Scientist: The starting design is a nanobody against a bacterial helix-turn-helix domain-containing protein, with each chain numbered sequentially rather than by an antibody scheme.

Target: MHEIMNAKGGQDTSRALLSGWISRADLAQELEVTEGTLRRWTLERWGPPCIRAGRKIYYRRSAVIEWLEDQEAADLRRARRGARR

Starting design: QVQLVESGGGLVQPGGSLRLSCAASGITGPVVIAGWYRQAPGKQRELVARSYLFGSTDYADSVKGRFTISRDNDKSTVYLQMNSLKPEDTAVYYCNIGTLDPRLPGLRTSWGQGTQVTVSS

Modelled complex:
């Protein structure tokens, strides 16, 4: 199973080398959106925070989860105040 | 319009098991949060289990070790495996999913109509 630790890299998808991090390409795949969508979210100051590492953009996996938790909490507050739910 | 249909509830003896299913249709954006909530008579709806990206999950303390949330690969069905059921698990269980709109900020949550789980001898 520890093929990632023994590999030269490159065979295990682009996200495996940084276990706490995910590339914009891989996050786009996980969210079923385009990388362009993720870039637009960043430009609009919405979406999970990211950093540039060389020519690639990365997201901390924990920060993506925290961002989703914040979005859920905000929606629940809207539902209680607005009687939407 | 997203529609969620829960199934798998019913009457079970203490110590028994049930598996709840939540089938989603009409999804028009990515599903980024899935969860199960429950509501007993006279109580507020409470979180039971949530699933996020990267295999991250969150459980109410009262169900840890007994309940397991999962999703199928296409993320259109959410499951709750409930083992070692207790009378205090008796409630209506609601499926919840959160979707993102890639055009507009905001998570949109959707809820099913609920499925009754009754744990009684």
């Amino acid at each position: 199973m520890h093929e990632i630790m023994n590999a030269k890299g490159g065979q295990d998808t682009s996200r495996a080398l940084l276990s706490g991090w995910i590339s914009r390409a891989d996050l786009a795949q996980e969210l079923e959106v385009t990388e362009g969508t993720l870039r637009r979210w960043t430009l609009e100051r919405w979406g999970p925070p990211c950093i540039r590492a060389g020519r690639k953009i990365y997201y901390r996996r924990s920060a993506v989860i925290e961002w989703l938790e914040d979005q859920e909490a905000a929606d629940l507050r809207r539902a209680r105040r607005g009687a939407r739910r | 319009q997203v529609q969620l249909v829960e199934s798998g509830g019913g009457l079970v003896q203490p110590g028994g098991s049930l598996r709840l299913s939540c089938a989603a249709s009409g999804i028009t954006g990515p599903v980024v949060i899935a969860g199960w909530y429950r509501q007993a008579p006279g109580k507020q709806r409470e979180l039971v289990a949530r699933s996020y990206l990267f295999g991250s999950t969150d459980y109410a303390d009262s169900v840890k070790g007994r309940f397991t949330i999962s999703r199928d690969n296409d993320k259109s069905t959410v499951y709750l495996q409930m083992n070692s059921l207790k009378p205090e698990d008796t409630a209506v269980y609601y499926c919840n999913i959160g979707t993102l709109d890639p055009r507009l900020p905001g998570l949109r949550t959707s809820w099913g109509q609920g499925t009754q789980v009754t744990v009684s001898s």

How does it sit?

Colleague: Mostly against helices. CDR1 lies near target L31 and L68, CDR2 covers target I65 and pairs its R50 with target E72, and CDR3 reaches target W41, W46 and W67. Every structure and binding outcome here is computed, not measured.

Scientist: Do the binder substitutions I to M at position 33 and S to T at 56 do anything to binding?

Colleague: Not really, they're predicted to be neutral, so the start remains the working design. M33 keeps target E72 but loses L68, which binder Y52 picks up. T56 rests on target I65 as serine does.

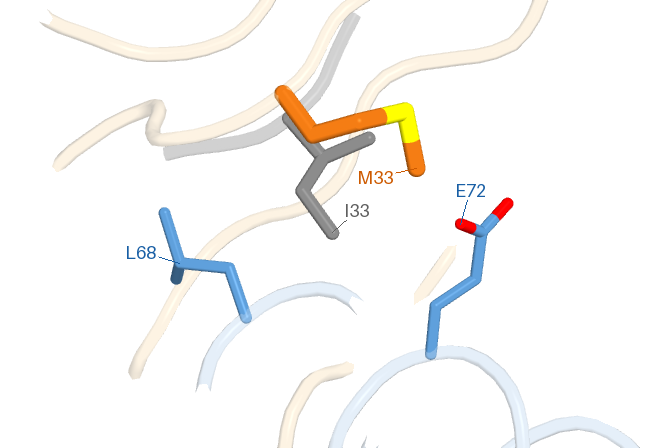
I to M at position 33 near target L68 and E72, with the old side chain gray, the new orange and target residues blue. Throughout, dashed lines are the polar contacts of just the one model drawn; the discussion ignores those that don't recur across predictions.

Scientist: Rate R to E at position 103, L to H at 107 and T to W at 109 for affinity.

Colleague: Negative, most likely, as predicted. Originally, binder R103 grazes target R40, L107 lies against target Q71 and E72, and T109 hydrogen-bonds to target D75. The mutant has no reliable placement, so its contacts are unknown.

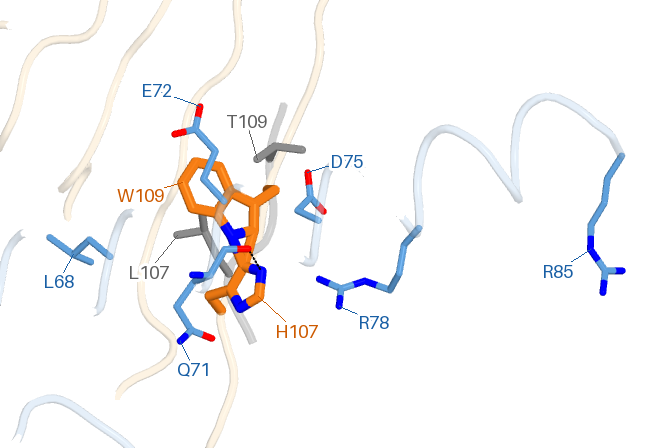
T to W at position 109 and L to H at 107, near target Q71, E72 and D75.

Scientist: After R to Y at position 50 and N to L at 96, does the binder attach better?

Colleague: No, it's predicted to attach less well, and its position is uncertain. Binder N96 only brushes target E72, but R50 forms a salt bridge with it. Uncharged tyrosine can't, which may explain the loss.

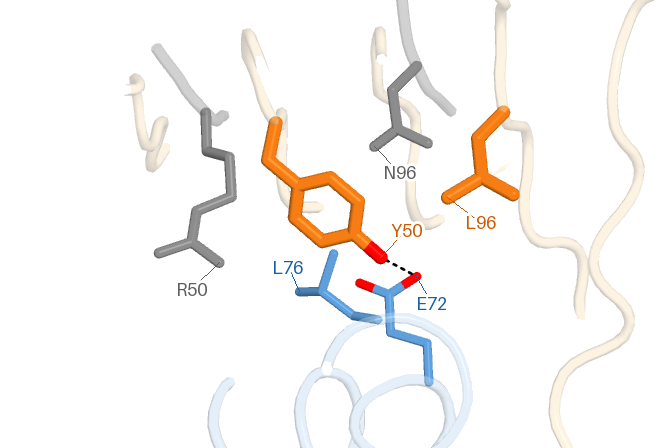
R to Y at position 50 and N to L at 96, near target E72 and L76.

Scientist: Would V to I at position 32 with P to V at 102 bind better or worse?

Colleague: Worse than the working design, by prediction. Binder V32 nestles against target L31 and L68, while P102 touches target V33 and hydrogen-bonds to R40 through backbone. The mutant won't dock convincingly; added bulk or a looser loop could be responsible.

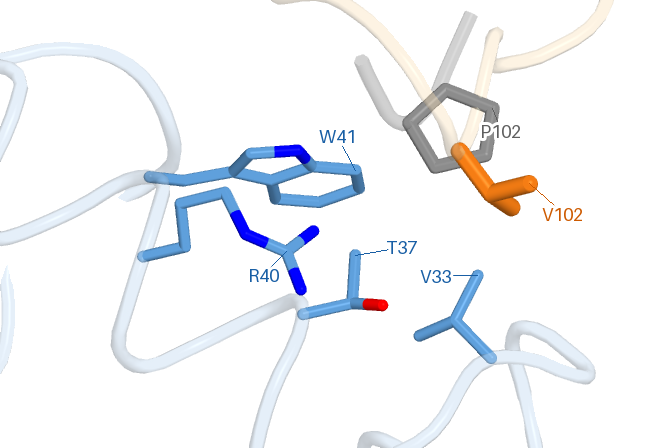
P to V at position 102, near target V33, R40 and W41.

Scientist: Do P to R at position 105 and G to R at 106 change binding?

Colleague: Yes, they greatly strengthen predicted binding, and this becomes the working design. R105 keeps proline's contact with target W46 and adds a backbone hydrogen bond to it. R106 lies against target R78 despite their like charges, where glycine hardly touches anything. Binder F54 gains target L27 and E30, though P102 loses its hydrogen bond. Longer side chains may help, but neither arginine can be credited alone.

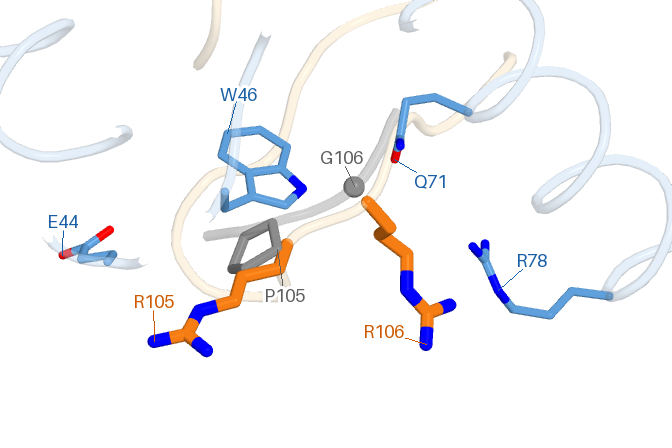
P to R at position 105 and G to R at 106, near target E44, W46 and R78.

Scientist: How do V to Y at position 32 and L to N at 107 rate?

Colleague: Strongly negative, most likely, with no dependable modelled pose. Binder V32 sits on target L68, and L107 on target Q71. Tyrosine may crowd the first site, and asparagine offers the second less nonpolar surface.

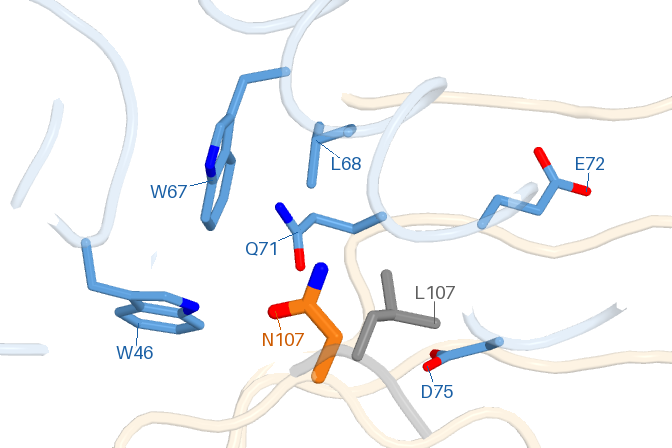
L to N at position 107, near target W67, Q71 and E72.

Scientist: Does it attach better with R to E at position 50, L to T at 53 and L to D at 107?

Colleague: No, far less well in the prediction, which can't place it. Glutamate would face target E72 with the same charge. The departing leucines also cover target L31, L68 and Q71, so several losses may combine.

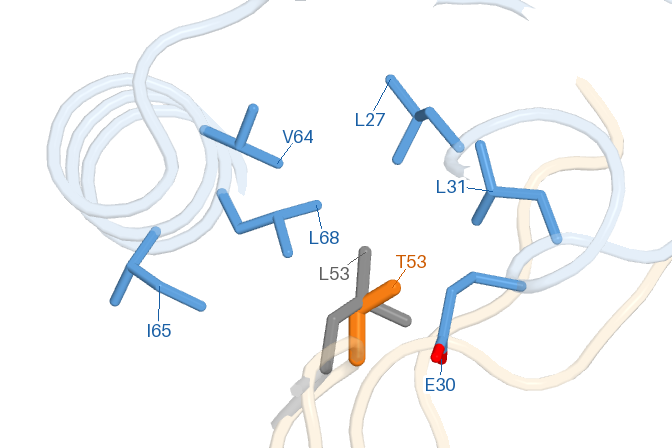
L to T at position 53, laid onto the earlier design's pose, near target L31 and L68.

Scientist: Is L to N at position 107 with R to D at 108 better or worse?

Colleague: Far worse, as modelled. N107 loses leucine's contact with target Q71, and D108 skims target R78 instead of D75. The binder shifts, pulling its V32 off target L68 and its Y52 off target I65 and E69. Leucine 107 may help anchor the whole arrangement.

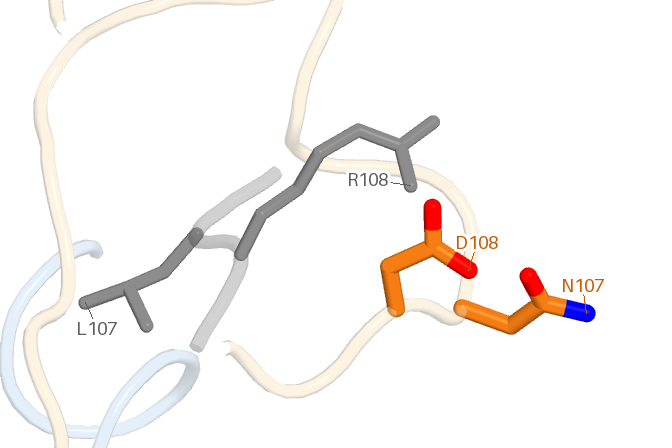
L to N at position 107 and R to D at 108, with the old binder laid onto the new pose and no target residue close enough to draw.

Scientist: Do I to H at position 33 and F to D at 54 affect binding?

Colleague: Yes, they sharply weaken predicted binding and leave the pose unresolved. Binder I33 touches target E72, while F54 covers a patch including target I22, L27, V64 and I65. Burying a charge among those nonpolar residues is probably costly.

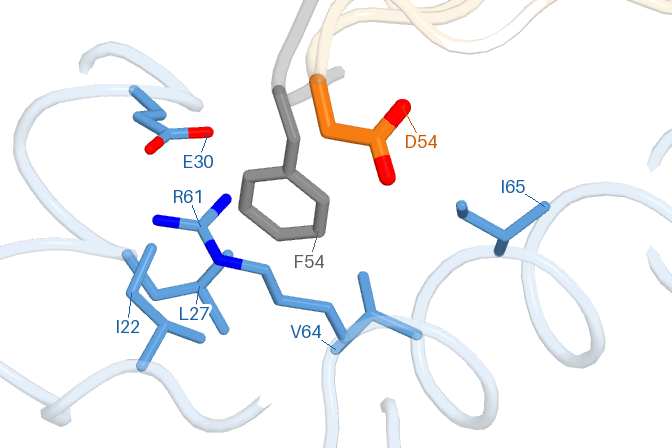
F to D at position 54, near target I22, L27, V64 and I65.

Scientist: Rate R to H at position 50 with Y to S at 52.

Colleague: Very negative, most likely; no trustworthy complex is predicted. Histidine, shorter and mostly neutral, is a poor partner for target E72, and serine lacks the ring that spans target I65 and E69. Either could matter.

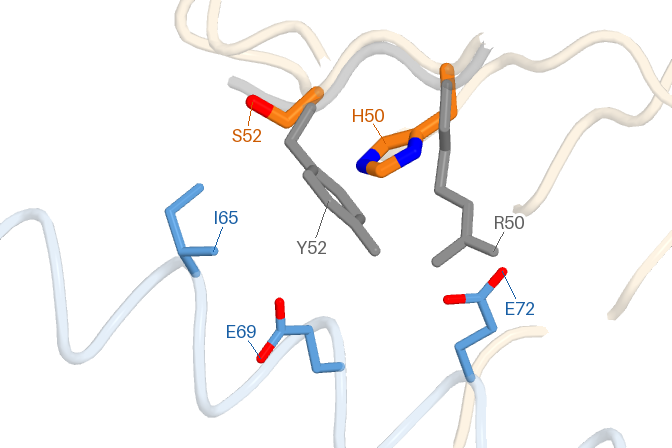
Y to S at position 52 and R to H at 50, laid onto the earlier design's pose, near target I65, E69 and E72.

Scientist: After R to L at position 50 and L to M at 100, does it attach better?

Colleague: No, predicted attachment is much poorer, with no settled orientation. Binder L100 fits among target W41, W46 and W67, which flexible methionine might do less snugly. Losing the salt bridge to target E72 is again a suspect, though never isolated.

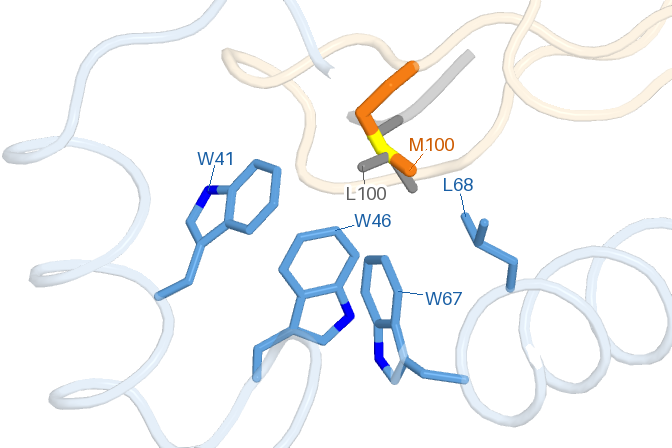
L to M at position 100, near target W41, W46 and W67.

Scientist: Would P to S at position 30 with R to T at 108 bind better or worse?

Colleague: Neither; it's predicted to be about the same and isn't kept. Proline grazes target L31 and V33, whereas serine hydrogen-bonds to L31's backbone and touches E32. Binder position 108 stays marginal, and R105 loses its hydrogen bond to target W46, perhaps offsetting the gain.

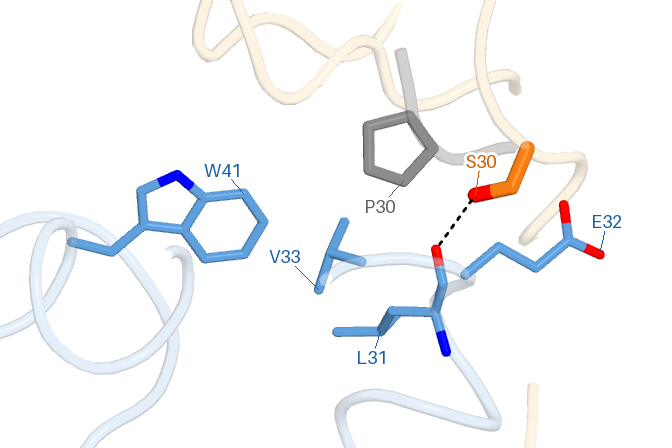
P to S at position 30, near target L31, E32 and V33.

Scientist: Do D to G at position 101 and L to W at 107 do anything?

Colleague: Yes, they're predicted to weaken binding greatly, and the placement is doubtful. Binder D101 has little contact with target W46, but glycine could loosen the loop. Tryptophan may be too large for leucine's place against target Q71.

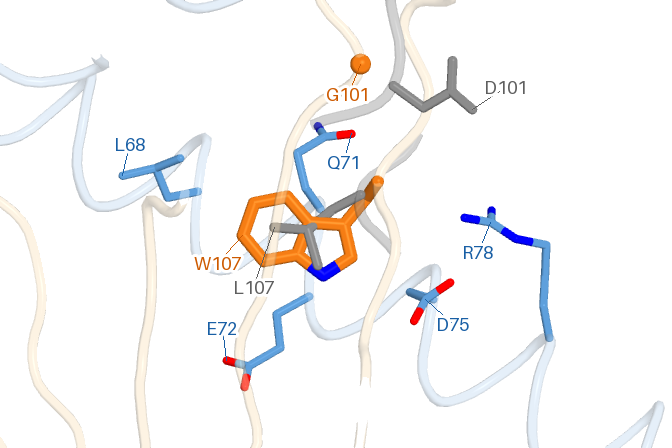
L to W at position 107 and D to G at 101, near target Q71, E72 and D75.

Scientist: How would you rate G to L at position 29 and P to I at 30?

Colleague: Positive for predicted affinity, most likely, making this the working design. I30 rests against target L31 and E32, improving on proline's glancing contact, while position 29 makes no lasting contact either way. The pose shifts, and binder L107 regains target E72. Isoleucine's nonpolar surface plausibly helps, though L29 could act indirectly.

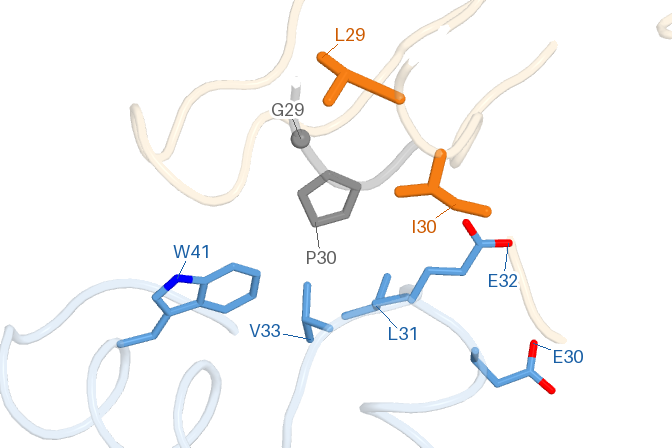
P to I at position 30 and G to L at 29, near target L31, E32 and V33.

Scientist: Does it attach better after L to K at position 53 and R to K at 106?

Colleague: No, far less well by prediction, with no credible docking. Lysine would put a charge where leucine meets target L31 and L68. Binder R106 now forms a salt bridge with target D75, which lysine might not reproduce.

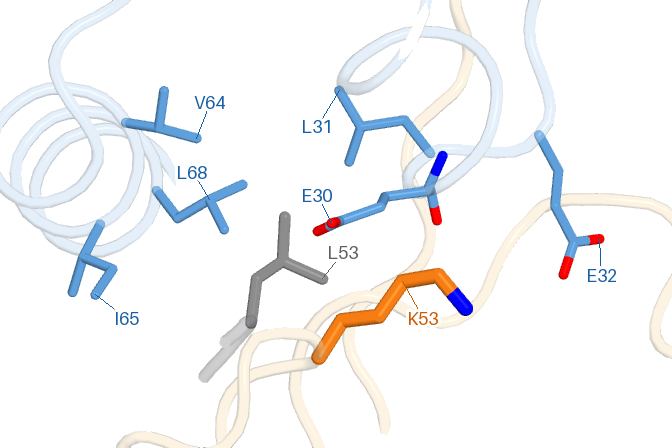
L to K at position 53, near target L31, I65 and L68.

Scientist: Would F to L at position 54, G to L at 98 and R to H at 108 bind better or worse?

Colleague: Better, as predicted, so this mutant becomes the working design. L54 keeps target R61 and V64, exchanging I22 and I65 for E30. L98 reaches target E72, which glycine doesn't, and H108 loses a faint contact with target D75. As the pose shifts, binder I33 leaves target L68 and E72, while L107 gains a backbone hydrogen bond to target D75. Filling space at 98 may help, but the effects can't be separated.

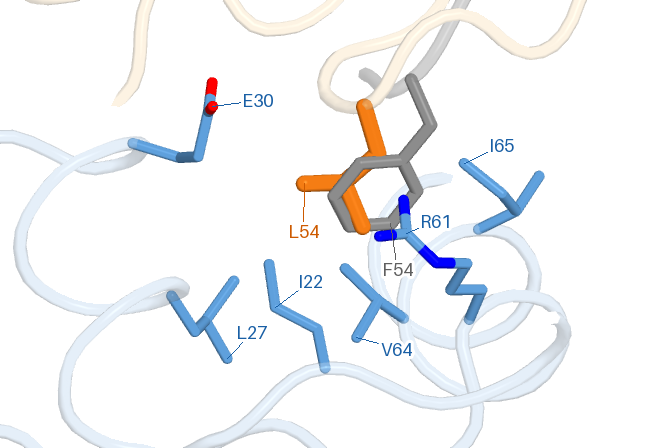
F to L at position 54, near target E30, R61 and V64.

Scientist: Do Y to T at position 52 and L to I at 53 change binding?

Colleague: Yes, they weaken it in the prediction. I53 keeps leucine's contacts with target E30 and L31, but T52 scarcely reaches target I65 and E69 and loses tyrosine's hydrogen bond to E69. The binder shifts and its L100 leaves target W67. The missing ring seems the likelier cause.

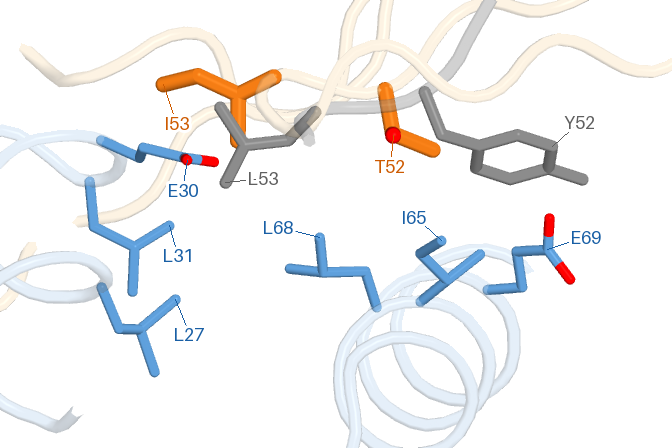
L to I at position 53 and Y to T at 52, near target L31, I65 and E69.

Scientist: Which design is best overall?

Colleague: The one carrying L29, I30, L54, L98, R105, R106 and H108. It's predicted to bind far better than the start, with a confidently modelled interface.

Final design: QVQLVESGGGLVQPGGSLRLSCAASGITLIVVIAGWYRQAPGKQRELVARSYLLGSTDYADSVKGRFTISRDNDKSTVYLQMNSLKPEDTAVYYCNILTLDPRLRRLHTSWGQGTQVTVSS

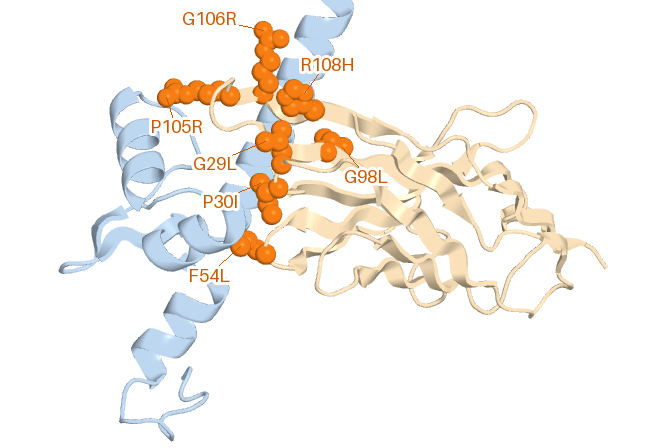
The final complex, with the target pale blue, the binder pale orange and side chains that differ from the start as orange spheres.

Scientist: What does this target want from a binder?

Colleague: The predictions favor nonpolar coverage: binder I30 and L53 on target L31, V32 on L68, L54 on V64, L100 on W67, and L98 and L107 around E72. They favor binder R50 pairing with target E72, and Y52 spanning target I65 and E69. Arginines suit binder positions 105 and 106, with R105 finally meeting target W46 and forming a salt bridge to E44.

They argue against replacing binder R50 or L107, shrinking Y52, enlarging V32, or putting charges at 53 and 54. Since the substitutions all come in groups, each single-position preference remains an inference.